# Designing an antibody against a PAS domain: substitutions at a Trp/Lys/Asp surface

The target is a PAS domain-containing protein from Dietzia timorensis, and the binder is an antibody Fv. Below, H: marks the binder's heavy chain and L: its light chain; target residues carry no prefix. Numbering is sequential along each chain, not an antibody scheme.

Target: MPMVVFNHQGVIIDVNDAFADVLGRLRGDLLGIPGRDLGFVNVESKLDDALLWLFAGVTESLSVCCQLTSGEGLPVWTEMHMSVSIGRDHSEVLAIVQDRTDEMWDSGSSRDFGS

Starting binder, heavy then light chain: VH: EVQLQESGPSLVKPSQTLSLTCSVTGDSITSWNWSWIRKFPGNKLEYMGYIEPSGSTSYHPSLKSRISITRDTSKNQYYLQLNSVTTEDTATYYCASQRDGVWGAGTTVTVSS VL: DIVLTQSPATLSVTPGDSVSLSCRASQSIGNLLHWYQQKSHESPRLLIKYATTLESGIPSRFSGSGSGTDFTLSINSVETEDFGMYFCQQMYRLRFTFGGGTKLEIK

The predicted pose of the binder on its target:
């Protein structure tokens, strides 16, 4: 199950091998970068906005669909199920990530690109 | 740029079901939460509920027994059903992007015999 | 539910005046407050998000301030296009509620 953890600054503080494999990136290259840097071509605002909502207390959990960037520079369509985890000192966000790239192509879904 | 457009009847009789459609362009209705909001005569706004990417819904407690929000992802549309309407449900109904704060043009529904 | 009380209910001004609109929350909501403008026959337009952040494309004569329970929308030098309704909205725990609105009208 692909998983990633963000701190209150939106920085990746943990990933598992399954998440690294989804992106085709090394775990060590993902740790310590802002979550917005995972975004594909100007879609970073959804992940940043989701983290903002969770850390600001708008909601305790949130599901979003985001395009992320693979190690090869290609889009990876993900559904992210995000929730706030309260530790001793700081809130963190755990995201469970589903790769939806094959389902996007198989469903024949049309993307609606705004004017 | 996200655009939303409501459609449906402008007149509904008491005790019937109000059914509205929101057509969305410029973003996927499965990417974030999508809302229904209404404005009563006298300019009072009420947040009715929303649908999540998973298809799960959340409703205002006062409406929970009568409201249903559904969607058709292949059409990028989501729907409002409000059962057992009364004249107190007369309002302008809006769909809205919960993330972007962008609203549709609104559709006025009158509940009258 | 969190109640938002807007005051005044109506504000009559001459173009060029500077005005402030109040929104008071029944409990602390941090900065989780948006301001909307609704002109006649138009949909609401987002002006200010998170109490103080000006939305892209909104004129700089609009500003927001406050946190916790007391919030203010300010318009420096009102223009004729600014007349209409102004609503505050809170976002705490996705149980969004709206204030009763302030009508800004020409004197």
């Amino acid at each position: 199950m692909p998983m990633v953890v963000f701190n209150h600054q939106g920085v990746i503080i943990d990933v598992n091998d399954a998440f690294a494999d989804v992106l085709g990136r090394l775990r060590g290259d993902l740790l310590g970068i802002p979550g917005r840097d995972l975004g594909f071509v100007n879609v970073e605002s959804k992940l940043d906005d989701a983290l903002l909502w969770l850390f600001a207390g708008v909601t305790e959990s949130l599901s979003v669909c985001c395009q992320l960037t693979s190690g090869e520079g290609l889009p990876v369509w993900t559904e992210m199920h995000m929730s706030v985890s309260i530790g001793r000192d700081h809130s963190e966000v755990l995201a469970i990530v589903q790769d939806r790239t094959d389902e996007m192509w198989d469903s024949g879904s049309s993307r609606d690109f705004g004017s | 740029e996200v655009q939303l457009q409501e459609s449906g009847p402008s007149l509904v009789k008491p005790s019937q079901t109000l059914s509205l459609t929101c057509s969305v362009t410029g973003d996927s209705i499965t990417s974030w939460n999508w809302s229904w909001i209404r404005k009563f005569p006298g300019n009072k706004l009420e947040y009715m509920g929303y649908i999540e990417p998973s298809g799960s819904t959340s409703y205002h407690p006062s409406l929970k027994s009568r409201i249903s929000i559904t969607r058709d992802t292949s059409k990028n549309q989501y729907y409002l059903q409000l059962n057992s309407v009364t004249t107190e449900d007369t309002a302008t109904y809006y769909c809205a992007s919960q993330r972007d704060g962008v609203w549709g043009a609104g559709t006025t529904v009158t509940v009258s015999s | 539910d969190i109640v938002l009380t807007q005051s005044p209910a109506t504000l009559s001004v001459t173009p060029g005046d500077s005005v402030s609109l109040s929104c008071r929350a029944s409990q602390s909501i941090g900065n989780l407050l948006h301001w909307y403008q609704q002109k006649s026959h138009e949909s609401p337009r987002l002006l200010i998000k998170y109490a103080t952040t000006l939305e892209s494309g909104i004129p700089s004569r609009f500003s927001g301030s406050g946190s916790g329970t007391d919030f203010t929308l300010s318009i420096n030098s009102v223009e004729t296009e600014d007349f209409g309704m102004y609503f505050c909205q809170q976002m705490y725990r996705l149980r969004f509620t709206f204030g009763g609105g302030t009508k800004l009208e020409i004197k």

The site poses a mixed chemical problem. Trp53, Leu52 and Ala56 offer a greasy helical face, with Val58 in the loop beside it. Nearby sit charges of both signs: Lys46, Asp49 and Glu44. A binder has to cover the first without mishandling the second.

In the starting model, H:Trp32 lies across Lys46, Asp49, Ala50, Trp53, Leu62 and Val64. H:Asp27 pairs with Lys46 and H:Arg99 with Asp49, while the light chain covers Trp53 and Val58. Structures and outcomes alike are computed, not measured in any assay, so whether any of these designs really binds is unknown.

Each design below is compared with the working design, meaning the best so far.

## H:Gly26Ser/H:Ser31Thr/L:Arg93Glu/L:Phe96Ile

Predicted binding verdict for H:Gly26Ser/H:Ser31Thr/L:Arg93Glu/L:Phe96Ile: much worsened. The working design stays as it was. In it, H:Ser31 (CDR-H1) touches Lys46 and shares a backbone-to-backbone hydrogen bond with Cys65. L:Arg93 (CDR-L3) has a similar backbone bond with Val58, whereas H:Gly26 and L:Phe96 have no steady target contact. The model finds no trustworthy placement for the variant, so its new contacts can't be read. Reversing the charge at L:93 may contribute, but the four substitutions aren't separated.

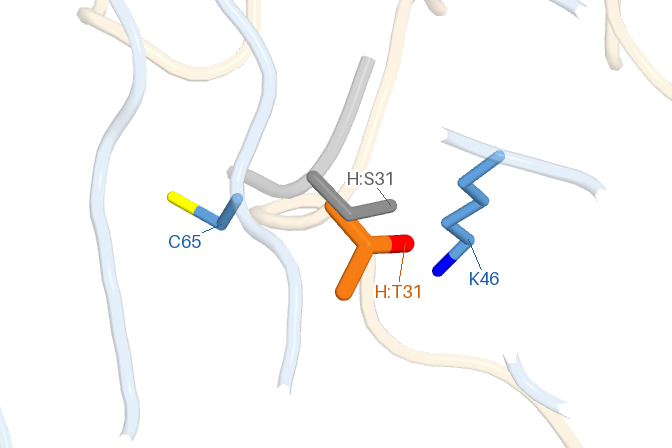
H:Ser31Thr in close-up, with the old side chain in gray, the new one in orange and target residues Lys46 and Cys65 in blue. Dashes in these pictures mark polar contacts in a single prediction; the discussion ignores those that don't recur across predictions.

## H:Arg99Lys/L:Tyr50His/L:Arg93Met/L:Leu94Glu

The H:Arg99Lys/L:Tyr50His/L:Arg93Met/L:Leu94Glu mutant is predicted to bind the target far less avidly than the working design, which is kept. H:Arg99 (CDR-H3) pairs with Asp49 despite having Lys46 close by. L:Tyr50 (CDR-L2) covers Leu52 and hydrogen-bonds to Trp53, and L:Leu94 (CDR-L3) rests on Trp53, Val58 and Thr59. None of the replacements gets a reliable position. Lysine keeps the positive charge, so a plausible suspect is L:Leu94Glu, which puts a charge where a greasy side chain had been. That remains a guess within a group of four.

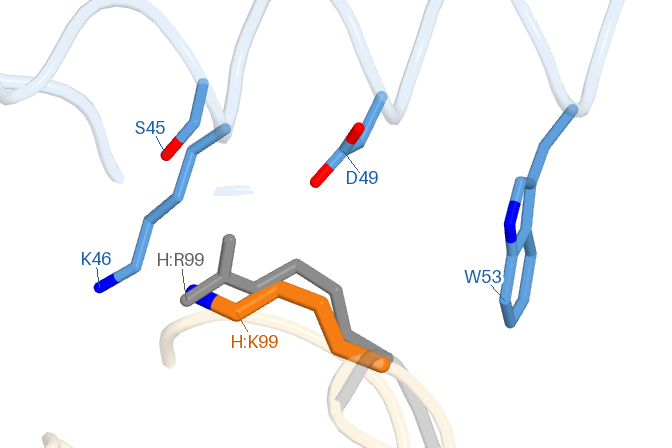
H:Arg99Lys in close-up, with target residues Ser45, Lys46, Asp49 and Trp53.

## H:Gln98Leu

The modelled complex suggests that H:Gln98Leu, alone, greatly loosens binding relative to the working design, which therefore keeps its glutamine. H:Gln98 is in CDR-H3 and lies against Trp53. Leucine ought to suit an aromatic neighbor, so the old contact doesn't explain the size of the drop. The variant's own pose is too uncertain to help.

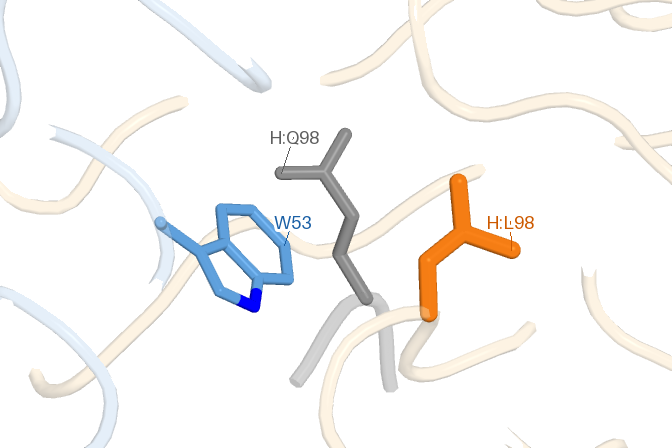
H:Gln98Leu in close-up, with target residue Trp53.

## H:Asp27Ile/H:Thr30Phe/H:Ser31Thr/L:Leu32Glu

Re: H:Asp27Ile/H:Thr30Phe/H:Ser31Thr/L:Leu32Glu on this binder, the prediction is much looser binding, and nothing is carried forward. H:Asp27 (CDR-H1) forms a salt bridge with Lys46, which isoleucine cannot do. L:Leu32 (CDR-L1) sits on Ala56 and Val58, a nonpolar spot for glutamate's charge. H:Thr30 only grazes Cys65. Losing one useful charge and adding one in a greasy place probably both hurt, though the model offers no dependable pose to confirm it.

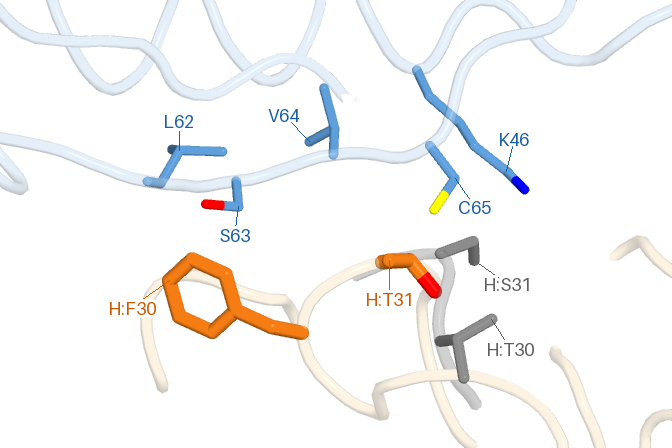
H:Ser31Thr and H:Thr30Phe in close-up, with target residues Lys46, Leu62, Ser63, Val64 and Cys65.

## L:Tyr50Met/L:Tyr92Phe/L:Arg93His

Predicted binding verdict for L:Tyr50Met/L:Tyr92Phe/L:Arg93His: much worsened, so the working design is unchanged. L:Tyr50 contacts Leu52 and hydrogen-bonds to Trp53. Methionine could still cover the leucine, but it has no hydroxyl to replace that bond, which may be part of the cost. L:Tyr92 (CDR-L3) makes only slight contact with Gly57 and Val58. With the new arrangement unresolved, the three effects can't be told apart.

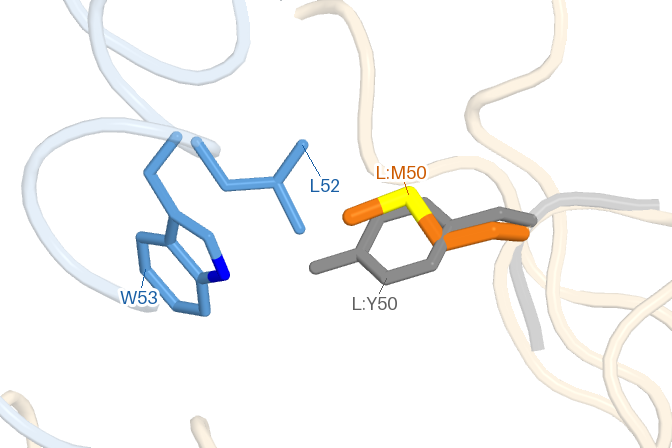
L:Tyr50Met in close-up, with target residues Leu52 and Trp53.

## L:Met91Leu

The L:Met91Leu mutant should, by prediction, bind the target more avidly than the working design, and it becomes the new one. This CDR-L3 residue goes from touching both Trp53 and Val58 to touching Val58 only. Leucine keeps the position nonpolar, which suits valine, but the contacts don't show why a smaller footprint should score as a gain.

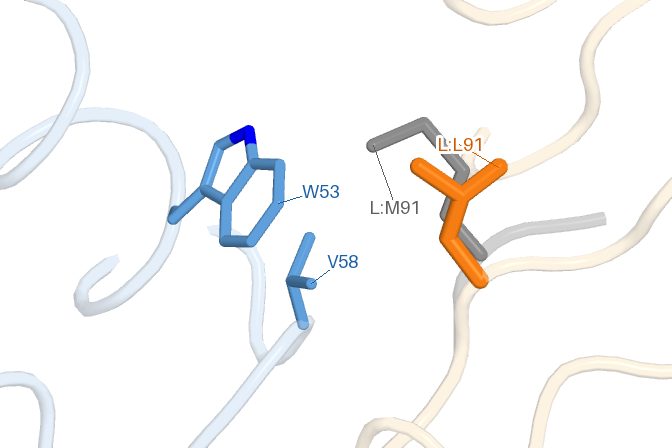
L:Met91Leu in close-up, with target residues Trp53 and Val58.

## H:Ile29Val/H:Asn33Phe/L:Leu32Val

The modelled complex suggests that H:Ile29Val/H:Asn33Phe/L:Leu32Val greatly tightens binding versus the working design, and all three substitutions are carried forward. H:Asn33 (CDR-H1) merely brushes Leu62, whereas H:Phe33 lies on Trp53. L:Val32 keeps Ala56 and Val58 but gives up Gly57, and H:29 has no steady contact either way. Elsewhere, H:Arg99 gains contact with Glu44, while H:Ser31 loses its backbone bond with Cys65 and H:Pro53 its contact with Ser63. An aromatic ring meeting Trp53 is the likeliest benefit, but the trio is untested separately.

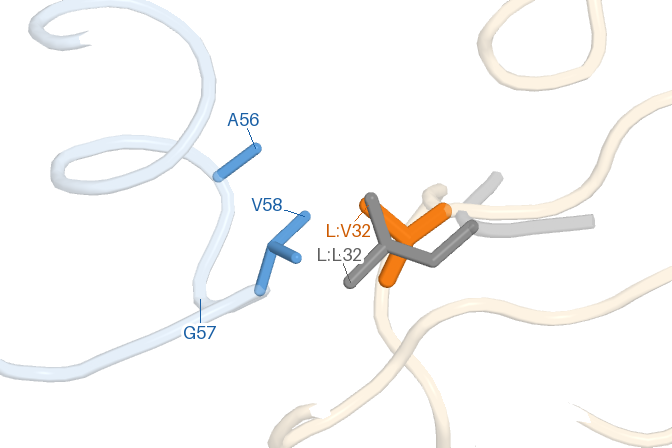
L:Leu32Val in close-up, with target residues Ala56, Gly57 and Val58.

## H:Arg99Tyr/L:Leu91Tyr/L:Leu94Ile

Re: H:Arg99Tyr/L:Leu91Tyr/L:Leu94Ile on this binder, the model expects much looser binding; the working design stands. H:Arg99 now forms salt bridges with both Glu44 and Asp49, and tyrosine has no positive charge to offer them. That is a reasonable explanation, but both light-chain substitutions alter residues that touch Trp53 and Val58, and the variant isn't placed with any certainty.

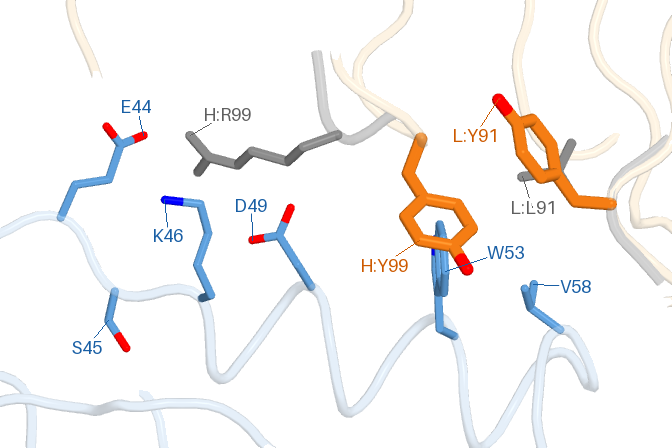
H:Arg99Tyr and L:Leu91Tyr in close-up, with target residues Glu44, Ser45, Lys46, Asp49, Trp53 and Val58.

## H:Ser31Gly/L:Asn31Gln/L:Leu91Met/L:Leu94Ala

Predicted binding verdict for H:Ser31Gly/L:Asn31Gln/L:Leu91Met/L:Leu94Ala: worsened, and none of the four is kept. Here the new pose is readable. H:Gly31 hardly reaches Lys46. L:Ala94 keeps the backbone bond with Val58 but loses the side-chain contacts with Trp53, Val58 and Thr59. L:Met91 touches the same two residues as leucine did, and L:Gln31 (CDR-L1) loses a faint contact with Ala56. Less side chain at two contact positions probably means less buried surface.

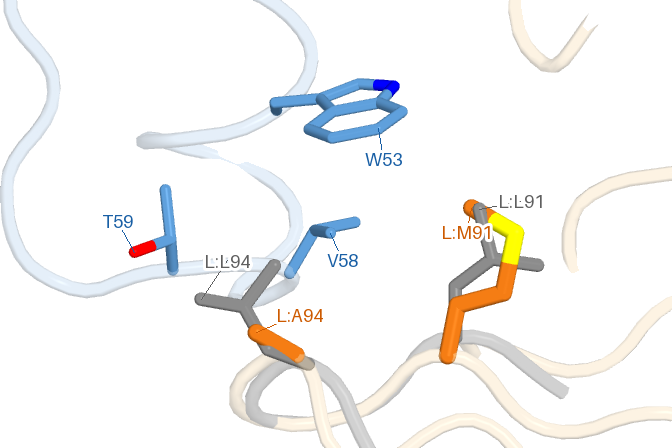
L:Leu94Ala and L:Leu91Met in close-up, with target residues Trp53, Val58 and Thr59.

## H:Thr30Ser/H:Gln98Leu/L:Gly30Arg/L:Tyr92Phe

The H:Thr30Ser/H:Gln98Leu/L:Gly30Arg/L:Tyr92Phe mutant is predicted to bind more avidly than the working design, and all four substitutions are carried forward. H:Ser30 gains a side-chain hydrogen bond to the backbone of Phe113 and a backbone-to-backbone one with Gly114. H:Leu98 stays on Trp53, L:Phe92 stays on Gly57, and L:Arg30 (CDR-L1) makes only light contact around Ala56. The new bonds may outweigh some lost contacts, including L:Leu91 with Trp53. H:Gln98Leu did badly alone in the starting design, so its effect appears to depend on its surroundings.

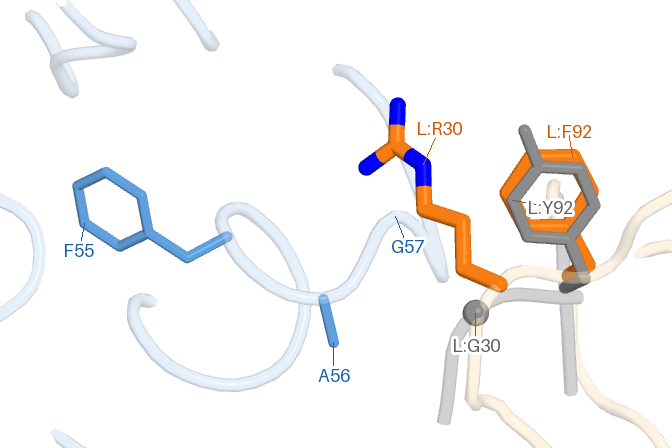
L:Tyr92Phe and L:Gly30Arg in close-up, with target residues Phe55, Ala56 and Gly57.

## H:Ser30Asn/H:Phe33Asn/L:Tyr50Asn/L:Leu94Ile

The modelled complex suggests that H:Ser30Asn/H:Phe33Asn/L:Tyr50Asn/L:Leu94Ile greatly loosens binding versus the working design, which is retained. Two aromatic residues go at once: H:Phe33 from Trp53, and L:Tyr50 from Leu52 and Ala56. Small polar asparagines are a poor match for those nonpolar neighbors, a likely but unisolated cause. No reliable pose shows what the asparagines do instead.

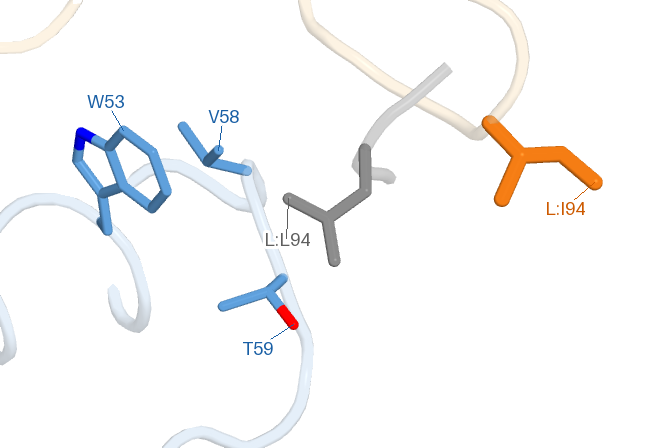
L:Leu94Ile in close-up, with target residues Trp53, Val58 and Thr59.

## H:Arg99Pro/L:Val32Asn/L:Leu91Asn

Re: H:Arg99Pro/L:Val32Asn/L:Leu91Asn on this binder, the prediction is far looser binding, and the working design stays. H:Pro99 touches Trp53 but gives up the salt bridges with Glu44 and Asp49. L:Asn32 gains a side-chain hydrogen bond to the backbone of Ala56, and L:Asn91 still touches Val58. The binder's H:Asp100 also ends up near Asp49, negative beside negative. Losing the arginine's charge is the most plausible reason, with the light-chain changes unresolved.

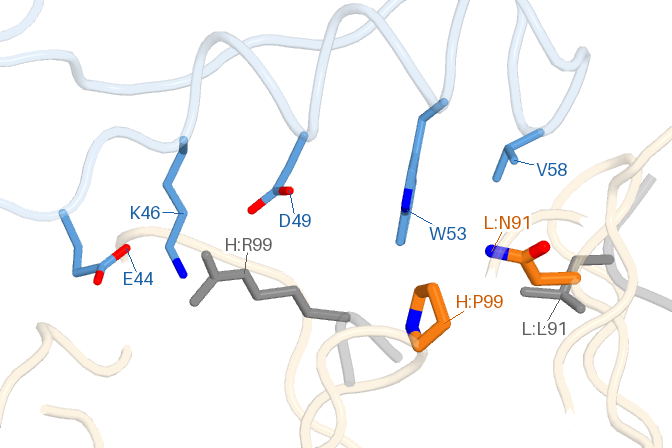
H:Arg99Pro and L:Leu91Asn in close-up, with target residues Glu44, Lys46, Asp49, Trp53 and Val58.

## H:Pro53Asn

Predicted binding verdict for H:Pro53Asn: worsened, so proline stays. H:Pro53 (CDR-H2) has only faint contact with Ser63 and Ser115. Asparagine gains a side-chain hydrogen bond to the backbone of Ser63, and H:Trp32 picks up Leu62. On contacts alone this looks like an improvement, so they don't explain the result. An added hydrogen bond is no guarantee of a better design.

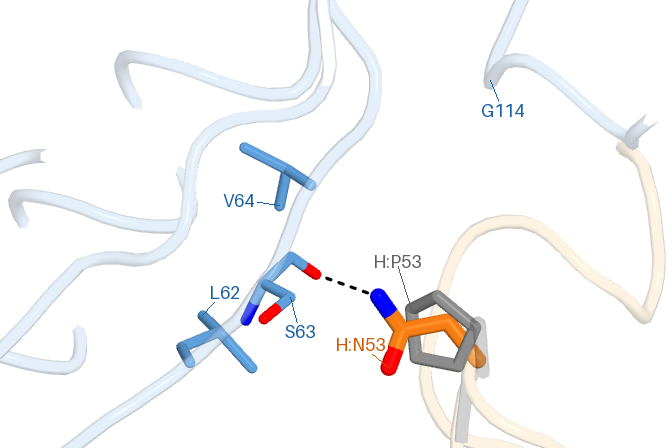
H:Pro53Asn in close-up, with target residues Leu62, Ser63, Val64 and Gly114.

## L:Leu91Met

The L:Leu91Met mutant should, by prediction, bind the target about as well as the working design does, and leucine is kept. Methionine touches Trp53 as well as Val58, where leucine touches Val58 only. Both side chains are nonpolar and similar in size, which may be why the swap is neutral here.

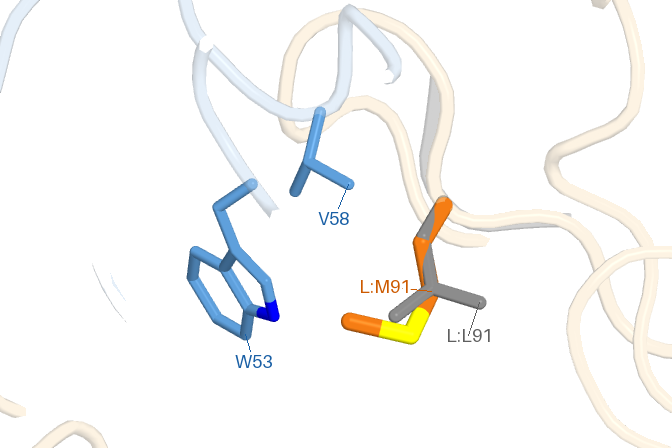
L:Leu91Met in close-up, with target residues Trp53 and Val58.

## H:Ser28Trp/L:Tyr50Asn/L:Leu91Ile/L:Leu94Ile

The modelled complex suggests that H:Ser28Trp/L:Tyr50Asn/L:Leu91Ile/L:Leu94Ile loosens binding greatly versus the working design, which is unchanged. H:Ser28 (CDR-H1) has no steady target contact. L:Tyr50 covers Leu52 and Ala56, and asparagine is smaller and more polar, so that loss may matter. The two isoleucines remain greasy, yet nothing here shows whether they are harmless, because the variant's placement is unclear.

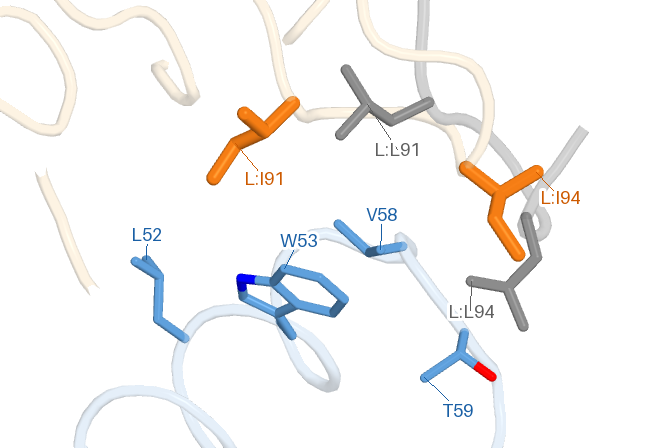
L:Leu94Ile and L:Leu91Ile in close-up, with target residues Leu52, Trp53, Val58 and Thr59.

## H:Ser31Ala/H:Arg99Ile/L:Glu55Asp/L:Phe92Tyr

Re: H:Ser31Ala/H:Arg99Ile/L:Glu55Asp/L:Phe92Tyr on this binder, the model expects much looser binding, and no substitution is adopted. H:Ser31 hydrogen-bonds to Lys46, and H:Arg99 bridges Glu44 and Asp49. Alanine and isoleucine can supply neither polar interaction, which probably counts against the group. L:Glu55 (CDR-L2) has no steady contact, and L:Phe92 rests on Gly57. The pose is again too doubtful to divide the blame.

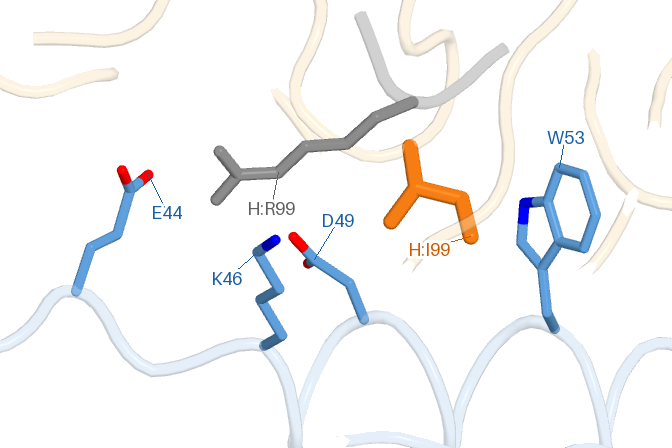
H:Arg99Ile in close-up, with target residues Glu44, Lys46, Asp49 and Trp53.

## H:Gly101Leu

Predicted binding verdict for H:Gly101Leu: steady, so glycine stays in the working design. This CDR-H3 position has no steady target contact before or after, which fits a neutral result. The only gain is L:Val32 touching Val58.

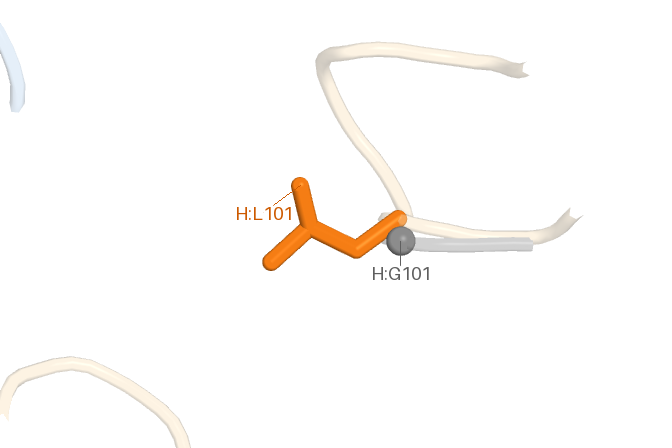
H:Gly101Leu in close-up; no target residue is close enough to be drawn.

## The resulting design

The best design overall is the one formed with H:Thr30Ser/H:Gln98Leu/L:Gly30Arg/L:Tyr92Phe, on top of L:Met91Leu and H:Ile29Val/H:Asn33Phe/L:Leu32Val. It is predicted to bind far better than the start.

Final binder, heavy then light chain: VH: EVQLQESGPSLVKPSQTLSLTCSVTGDSVSSWFWSWIRKFPGNKLEYMGYIEPSGSTSYHPSLKSRISITRDTSKNQYYLQLNSVTTEDTATYYCASLRDGVWGAGTTVTVSS VL: DIVLTQSPATLSVTPGDSVSLSCRASQSIRNVLHWYQQKSHESPRLLIKYATTLESGIPSRFSGSGSGTDFTLSINSVETEDFGMYFCQQLFRLRFTFGGGTKLEIK

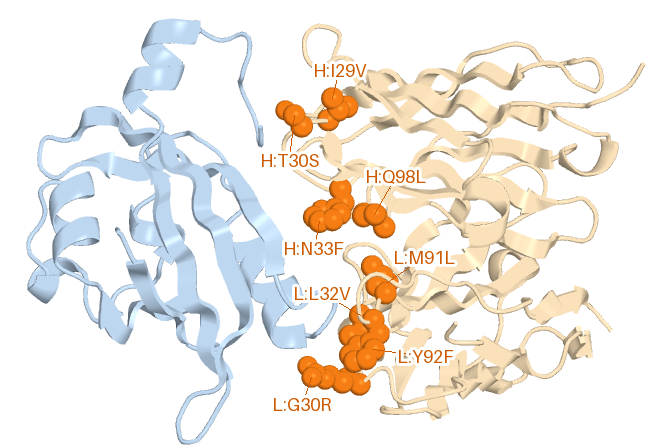
The whole final complex, with the target in pale blue, the binder in pale orange and the side chains that differ from the start as orange spheres.

## What this target wants from a binder

The predictions favor aromatic and greasy side chains over the helical face: H:Trp32 and H:Phe33 on Trp53, and L:Tyr50 on Leu52 and Ala56. Every group that replaced L:Tyr50, whether with His, Met or Asn, fared far worse, though never in isolation.

They also favor charges matched to their partners. H:Asp27 faces Lys46, and H:Arg99 faces Glu44 and Asp49. Groups with Lys, Tyr, Pro or Ile at H:99 all lost heavily, so even keeping the positive charge was not enough in that company. L:Arg93 additionally pairs with Glu60 in the final model. Small serines at H:30 and H:31 suit the hydrogen bonds there, and every group that altered H:Ser31 did worse.

Around Val58, nonpolar residues look best. L:91 accepts Leu or Met, L:32 does well as Val within its group, and no group replacing L:Leu94 succeeded. Avoid glutamate at L:32 or L:94, and be wary of asparagine on the greasy patch.

Two cautions remain. H:Gln98Leu failed alone and then sat within a successful group, so context matters. H:Pro53Asn gained a hydrogen bond and still scored worse, so counting contacts is no substitute for testing the whole design.